Side-chain requirements for a nanobody against an Hpt domain protein

The target is an Hpt domain-containing protein from Acidaminococcaceae, and the sequence used here may represent only one domain of it. The site of interest is mostly helical, with a few residues contributed by loops.

Target sequence: MLSMESLKEYGVKTNEGLARCCNMEAFYFKMITASVNDANFDKLGKALEAKDLKEAFEAAHALKGVAGNLALDPLYDAICEIVEPLRAGEDRDYTEAYKKVTDARDRLIAII

Starting nanobody: EVQLVESGGGLVQAGGSLRLSCVASGIDVSKNMMAWYRQPPGNERDWVATIFGDASNVADSVKGRFTVSRDNAKNTLYLQMNSLEPEDTATYYCWDFFSGIWGQGTLVTVSS

Structure prediction before any mutation:
């Protein structure tokens, strides 16, 4: 169940995220819930399977923006680890990096 | 397709004022959560202000000096910056929460 306490336990900088949402707690929780359902998670996975590094970067970059602005640090950090090699166009095995992203997302889903 | 274009940056003396603009296309600024961020030289991007509906908020460091607003007819977001300090020197970006799109930024330099 979403609460300021459960978000803090997950690793969210709740004061920063709430301030960015104009101190509207219910809206902040709504935005966090929407973020875990972002279509770019699926787009990232599909792009990586297709080895389409440009599409993968675009999806990861969009997720980075959302996670950063909601102060979702564990998810943000995981996305940063995949987005930088994708920005550089590195042809590598992204399986573990993608798993870190989806694991961070799933841990957040578990508290909703 | 969402595009955000910032303008209004420049060189200003400490104590001066500037108004930044962010012209949006592909979204309706009156229905979206819009924000200003800034990236000081050599530093991470920091949240400055958010506007959504009738609510707005600004970062503590600029409270009383910066005001966020919008002109719905022009689909444009504004940041009014008063009492500028050298510490406000940064590239300023507008950001749309729902699309995750950033503008290209506009540089503000505040001289002492």
């Amino acid at each position: 169940m979403l609460s300021m306490e459960s978000l803090k336990e997950y690793g969210v900088k709740t004061n920063e995220g709430l301030a960015r949402c104009c101190n509207m707690e219910a809206f902040y929780f709504k935005m966090i819930t929407a973020s875990v359902n972002d279509a770019n998670f699926d787009k990232l996975g599909k792009a990586l399977e297709a080895k389409d590094l440009k599409e993968a970067f675009e999806a990861a970059h969009a997720l980075k923006g959302v996670a950063g602005n909601l102060a979702l640090d564990p998810l943000y950090d995981a996305i940063c680890e995949i987005v930088e090699p994708l920005r550089a166009g590195e042809d590598r095995d992204y399986t573990e990096a993608y798993k870190k992203v989806t694991d961070a997302r799933d841990r957040l889903i578990a508290i909703i | 397709e969402v595009q955000l274009v910032e303008s209004g940056g420049g060189l200003v003396q400490a104590g001066g004022s500037l108004r930044l603009s962010c012209v949006a296309s592909g979204i309706d600024v009156s229905k979206n959560m819009m924000a200003w961020y800034r990236q000081p030289p050599g530093n991470e991007r920091d949240w400055v202000a958010t506007i959504f509906g009738d609510a707005s908020n600004v970062a503590d460091s600029v409270k009383g000096r910066f005001t966020v607003s919008r002109d719905n007819a022009k689909n444009t977001l504004y940041l009014q910056m008063n009492s500028l300090e050298p510490e406000d020197t940064a590239t300023y970006y507008c950001w749309d929460f729902f699309s995750g799109i950033w503008g290209q930024g506009t540089l503000v330099t505040v001289s002492s």

All structures and outcomes described here are computed predictions that no experiment has verified. Residues are numbered sequentially along each chain, rather than by an antibody convention.

One part of the target site comprises helical Ala19, Arg20 and Cys21, a loop of Cys22, Asn23 and Met24, and helical Phe27 and Met31. Another includes helical Lys64, Gly65, Val66, Asn69 and Leu70. The starting nanobody has no reliably predicted position on the target. Each variant is made from, and compared with, the best design so far, called the baseline.

With S56T, in CDR2, predicted affinity rises. The nanobody now takes a defined pose, in which Thr56 only grazes target Cys22. So marginal a contact hardly explains the gain, although the branched side chain may help to shape the loop. This variant becomes the baseline.

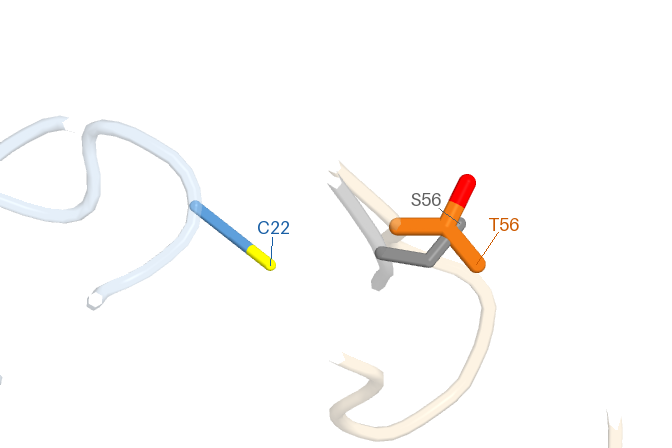
The S56T swap beside target Cys22, with the old side chain in gray, the new one in orange and the target in blue. In every panel, a dashed line is a polar contact in that particular model; a bond that most other predictions lack is treated as absent in the text.

The CDR1 swap M33I is predicted to bind much more weakly. In the baseline, Met33 rests against target Cys21 and Phe27, whereas the isoleucine variant cannot be placed with confidence. Both side chains are hydrophobic, so the difference probably lies in shape: methionine is long and flexible, while isoleucine is shorter and branches next to the backbone. Met33 stays.

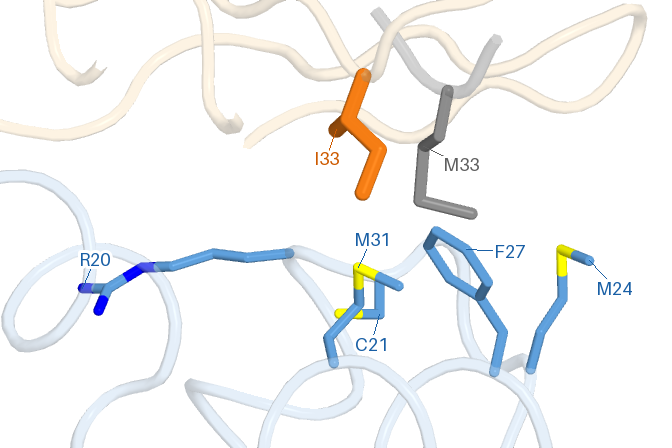
M33I among target Arg20, Cys21, Met24, Phe27 and Met31.

F97V, in CDR3, is inferior by the score and is discarded. The ring of Phe97 lies against target Cys21, Phe27 and Met31, an aromatic and sulfur-rich surface well suited to it. Valine presumably cannot span these residues, and the pose becomes uncertain.

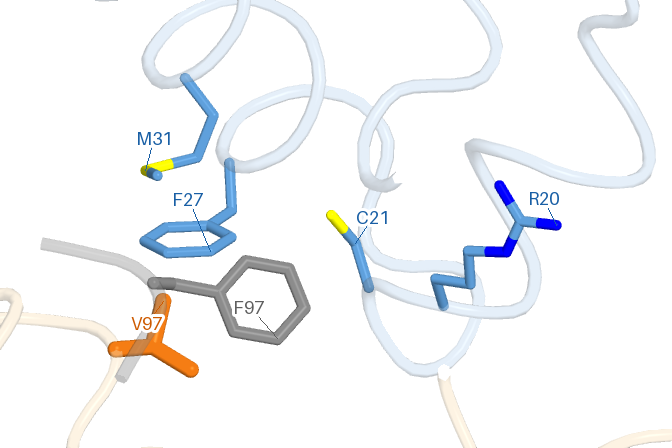
F97V with target Arg20, Cys21, Phe27 and Met31.

For M33V/T50E/F52S/A55R, spanning CDR1 and CDR2, predicted affinity falls sharply. Besides shortening Met33, the variant replaces Thr50, which hydrogen-bonds to the backbone of target Arg20 and contacts Arg20 and Cys22. It also takes Phe52 away from target Met24 and Phe27, and Ala55 from target Cys22. No dependable pose remains. Lost hydrophobic surface and added charge are both plausible causes, but their shares cannot be separated, and none of the swaps is kept.

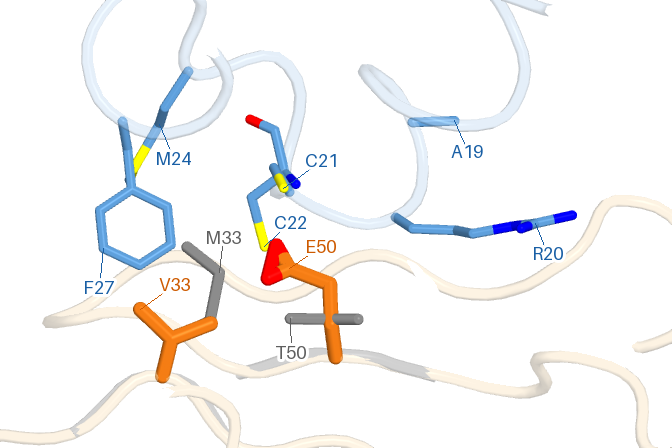
T50E and M33V laid onto the baseline pose, with target Ala19 to Cys22, Met24 and Phe27.

The variant carrying N57Q, in CDR2, is predicted to bind more weakly. Asn57 forms a hydrogen bond to the backbone of target Ala19 and sits against Cys22. Glutamine offers the same amide one methylene farther out, yet the nanobody no longer settles into a clear position. This suggests that the bond depends on side-chain length, since a helical backbone has little freedom to adjust. Asn57 is retained.

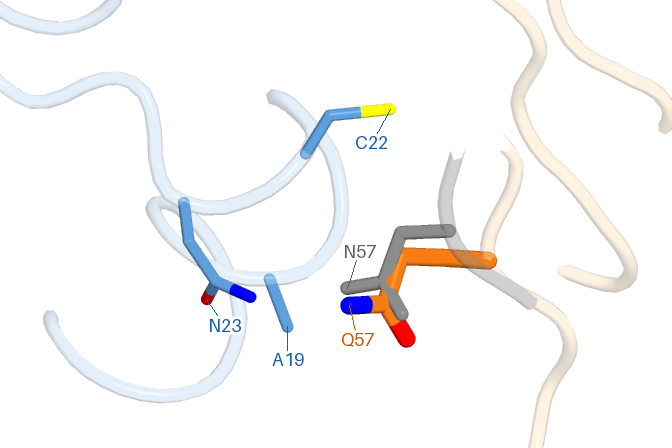
N57Q beside target Ala19, Cys22 and Asn23.

A55T, also in CDR2, leaves predicted affinity essentially unchanged. Threonine meets target Cys22 as alanine does, and binder Trp95 picks up a contact with target Val66 without evident benefit. Position 55 seems to have room for a slightly larger side chain, but the baseline keeps alanine.

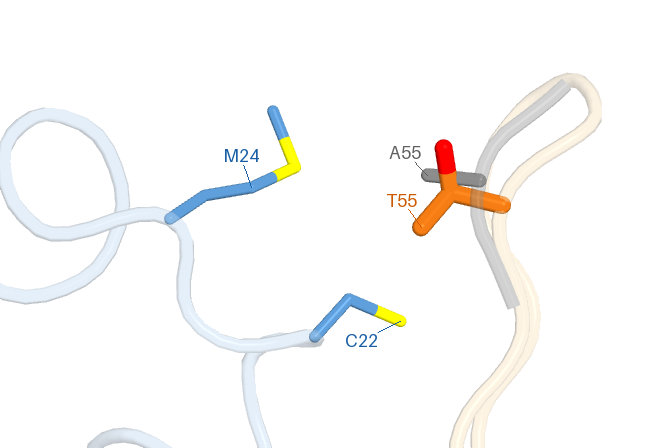
A55T beside target Cys22 and Met24.

The combination T50D/F52G/F97L is far inferior by the score and is set aside. It puts a carboxylate where Thr50 bonds to the backbone of target Arg20, and removes both of the rings, Phe52 and Phe97, that it alters next to target Phe27. The complex is no longer well defined. Glycine may also loosen CDR2, though no single swap can be blamed.

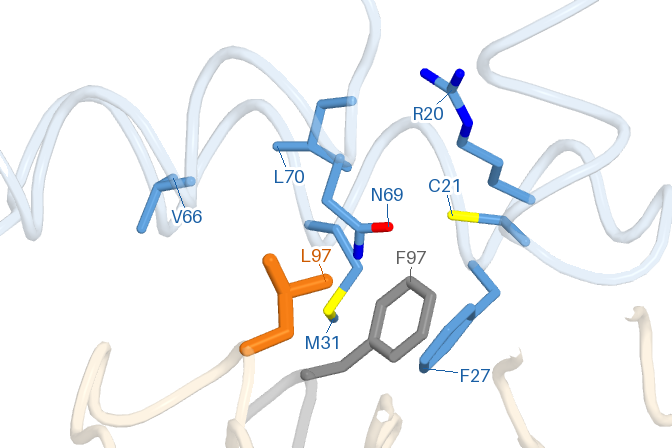
F97L with target Arg20, Cys21, Phe27, Met31, Val66, Asn69 and Leu70.

With T56H, in CDR2, the design is about level with the baseline. Histidine, like threonine, only brushes target Cys22. That such different side chains perform alike suggests that there is no closely fitted pocket here. Thr56 remains.

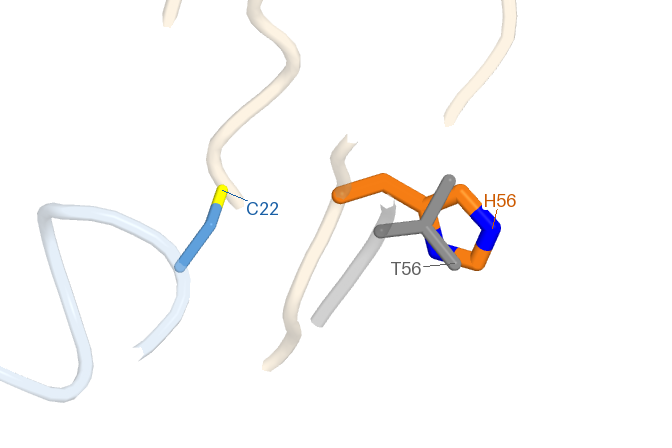
T56H next to target Cys22.

Predicted affinity falls for the CDR2 variant I51R/F52I/T56S/N57K. Ile51 and Thr56 make only glancing contact with target Cys22, but Phe52 covers target Met24 and Phe27, and Asn57 supplies the bond to target Ala19. The variant gives up that ring and that amide, adds two positive charges and undoes the earlier gain at position 56. Any of these could account for its uncertain placement, and the baseline stands.

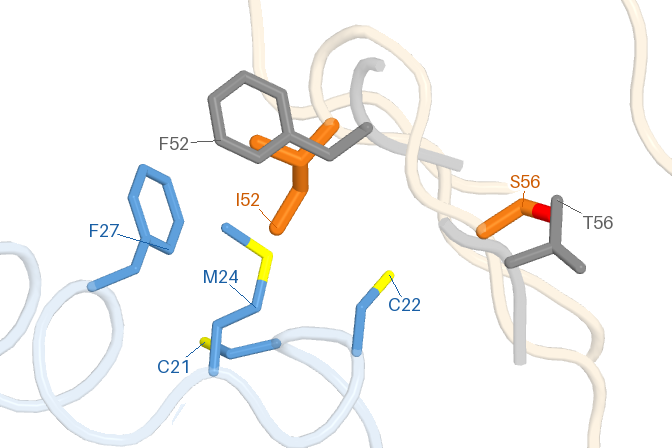
F52I and T56S with target Cys21, Cys22, Met24 and Phe27.

A55N/N57Q/W95N/F98L, across CDR2 and CDR3, is predicted to bind more weakly and is not adopted. In the baseline, Trp95 leans on target Asn69 and Phe98 on target Phe27 and Met31, while Ala55 and Asn57 adjoin target Cys22. The variant has no reliable binding mode. Because N57Q is harmful alone, the result says little about the other three swaps.

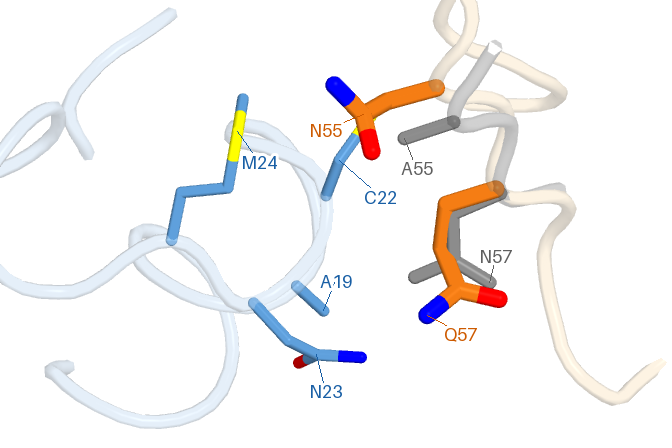
N57Q and A55N with target Ala19, Cys22, Asn23 and Met24.

F52Y/V58Y/G100P, in the same two loops, is superior by the score and becomes the baseline. Gly100 has no persistent partner, whereas Pro100 lies against target Val66, which binder Trp95 now also reaches. Tyr52 keeps the contact with target Met24 but here lacks the one with Phe27, and neither valine nor tyrosine at position 58 steadily engages the target. Proline could both add nonpolar contact and stiffen CDR3, although this variant does not isolate its effect.

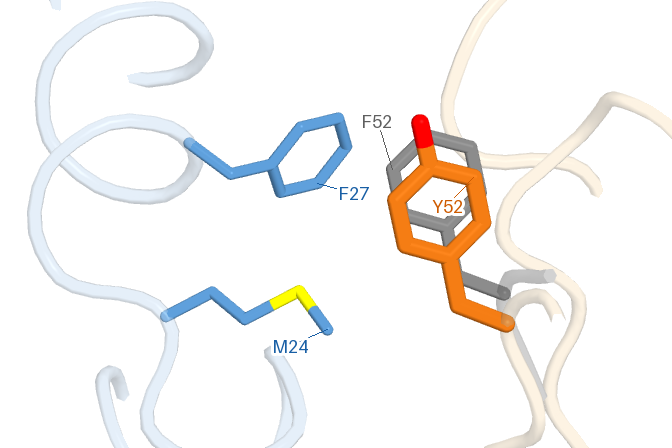
F52Y beside target Met24 and Phe27.

On making F98Q in CDR3, predicted affinity rises. Gln98 contacts target Phe27 and Met31 just as phenylalanine does, and neighbouring binder Phe97 gains contacts with target Arg20 and Leu70. A slimmer, more flexible residue at position 98 may let the adjacent ring seat better, while its own methylenes still cover the hydrophobic surface. Gln98 is carried forward.

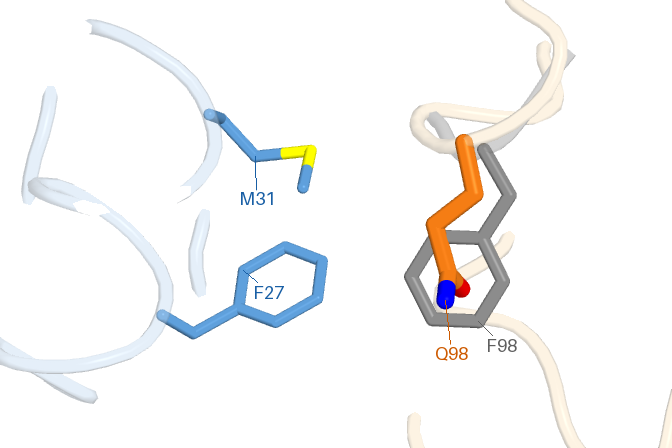
F98Q beside target Phe27 and Met31.

M33W, in CDR1, proves far inferior by the score. Tryptophan keeps methionine's contacts with target Cys21 and Phe27 and adds Cys22 and Met24. Elsewhere, however, binder Trp95 parts from target Val66, and binder Gln98 from target Phe27. The bulky indole appears to gain local contact at the expense of the fit of CDR3, so a larger footprint for one residue need not mean a better interface. The baseline keeps Met33.

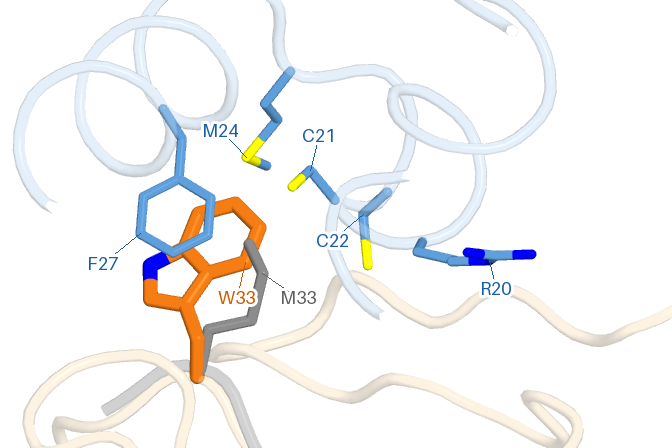
M33W among target Arg20, Cys21, Cys22, Met24 and Phe27.

The variant T50V/Y52T/A55V/P100Y is predicted to bind far more weakly and is dropped. Valine at position 50 lacks a hydroxyl to offer the backbone of target Arg20. Threonine removes the ring of Tyr52, which in this baseline touches both target Met24 and Phe27, and larger residues replace Ala55 against target Cys22 and Pro100 against target Val66. With the pose unresolved, these possible causes cannot be told apart.

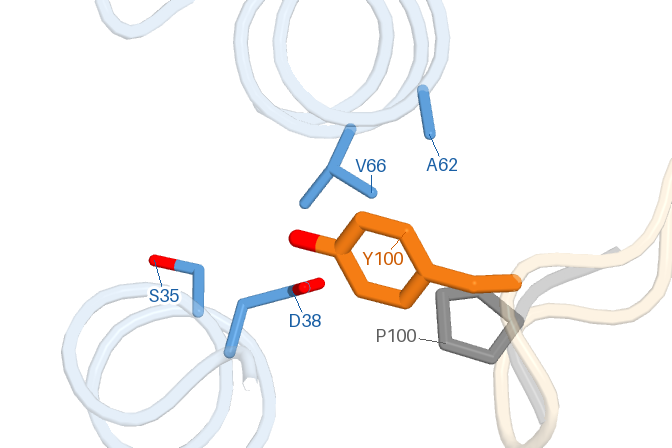
P100Y laid onto the baseline pose, with target Ser35, Asp38, Ala62 and Val66.

With P100V alone, predicted affinity falls steeply. Valine only skims target Val66, where proline sits firmly, and the loss spreads along CDR3: Trp95, Phe97 and Gln98 lose target Val66, Leu70 and Met31, respectively. Since valine is also nonpolar and of similar size, proline's advantage probably comes from its constraint on the loop backbone. Pro100 is kept.

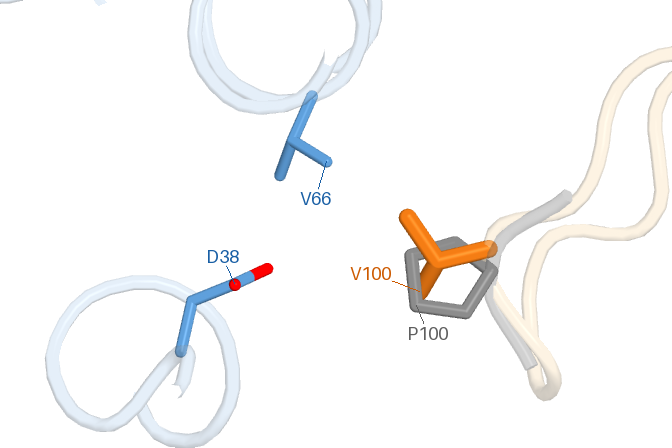
P100V beside target Asp38 and Val66.

Y52F, which restores the original CDR2 residue, is predicted to bind more tightly and enters the baseline. Both rings contact target Met24 and Phe27, and binder Phe97 loses its contact with Phe27, so the contacts do not explain the gain. The tyrosine hydroxyl may be poorly suited to these nonpolar surroundings. The earlier triple variant may thus have improved despite F52Y.

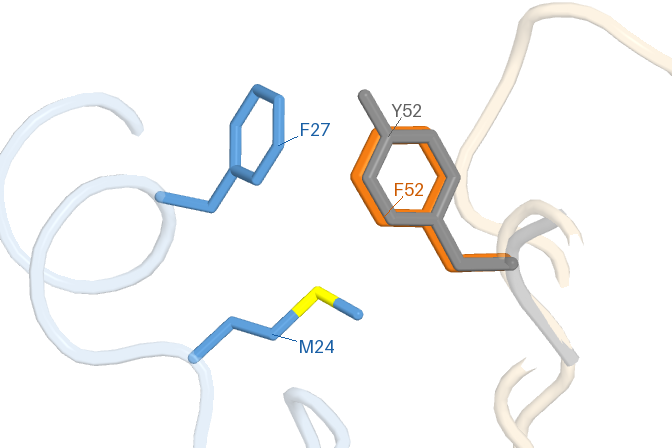
Y52F beside target Met24 and Phe27.

K31E/N32H/M34L/T50S is superior by the score, and all four swaps are retained. The three CDR1 positions have no lasting contact with the target before or after. In CDR2, Ser50 preserves the hydrogen bond to the backbone of target Arg20 while giving up threonine's packing against Arg20 and Cys22. Binder Met33 gains target Cys22, Trp95 gains target Gly65, and Phe97 recovers target Phe27 as Phe52 leaves it. Removing a methyl group may let the interface resettle, but indirect effects from CDR1 are equally possible.

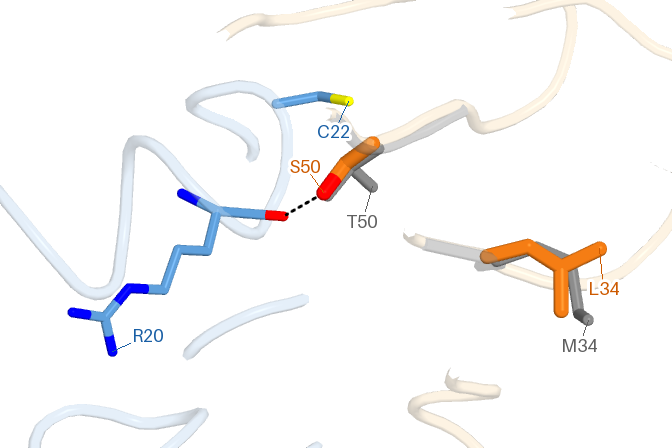
T50S and M34L with target Arg20 and Cys22.

For S50G/I51G/A55L/F97T, in CDR2 and CDR3, predicted affinity falls a long way, and the baseline is unchanged. The variant removes the Ser50 hydroxyl and the Phe97 ring, which by now touches target Arg20, Cys21, Phe27, Asn69 and Leu70. It also alters two residues beside target Cys22, and its adjacent glycines may destabilize CDR2. No convincing pose emerges, probably for several of these reasons together.

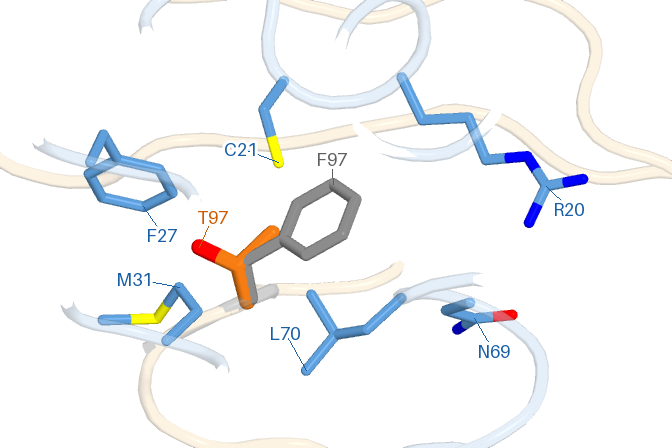
F97T laid onto the baseline pose, with target Arg20, Cys21, Phe27, Met31, Asn69 and Leu70.

The best design overall therefore carries K31E/N32H/M34L/T50S/S56T/V58Y/F98Q/G100P. It is far superior to the starting nanobody by the score, and its interface is predicted with confidence.

Final sequence: EVQLVESGGGLVQAGGSLRLSCVASGIDVSEHMLAWYRQPPGNERDWVASIFGDATNYADSVKGRFTVSRDNAKNTLYLQMNSLEPEDTATYYCWDFQSPIWGQGTLVTVSS

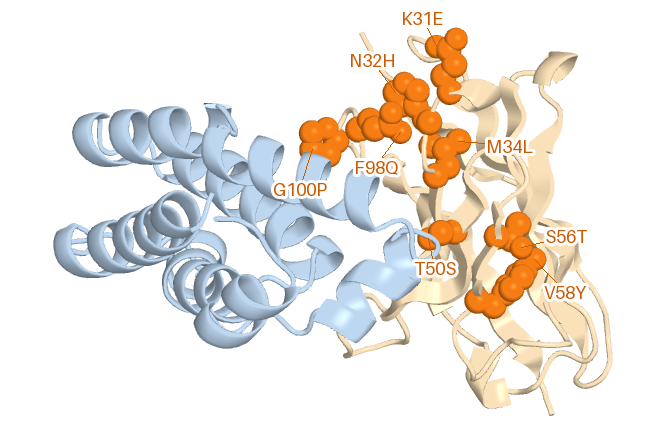
The final complex, with the target in pale blue, the nanobody in pale orange and the side chains that differ from the start as orange spheres.

Taken together, the predictions favor a binder that joins the two parts of the site through CDR3. Phe97 bridges target Cys21 and Phe27 on one side and Asn69 and Leu70 on the other, and Trp95 covers target Gly65, Val66 and Asn69. Glutamine is preferred to phenylalanine at position 98, and proline is favored at position 100, against target Val66. Around the target's loop, the preferred residues are a flexible, unbranched methionine at 33, phenylalanine at 52 and a small residue at 55, with short polar side chains, Ser50 and Asn57, bonding to the backbone of target Arg20 and Ala19. The framework also contributes, although no variant tests it: Tyr37 hydrogen-bonds to target Asn69, Trp102 lies against that same residue, Trp47 covers target Ala19 and Arg20, and Glu44 forms a salt bridge with target Lys64.

The predictions disfavor branching or great bulk at binder position 33, a hydroxyl on the ring at 52, a longer amide at 57, and valine in place of Phe97 or Pro100. Combinations that put charges or glycines into CDR2 while removing aromatic rings also fare poorly, though the evidence there applies only to each set as a whole.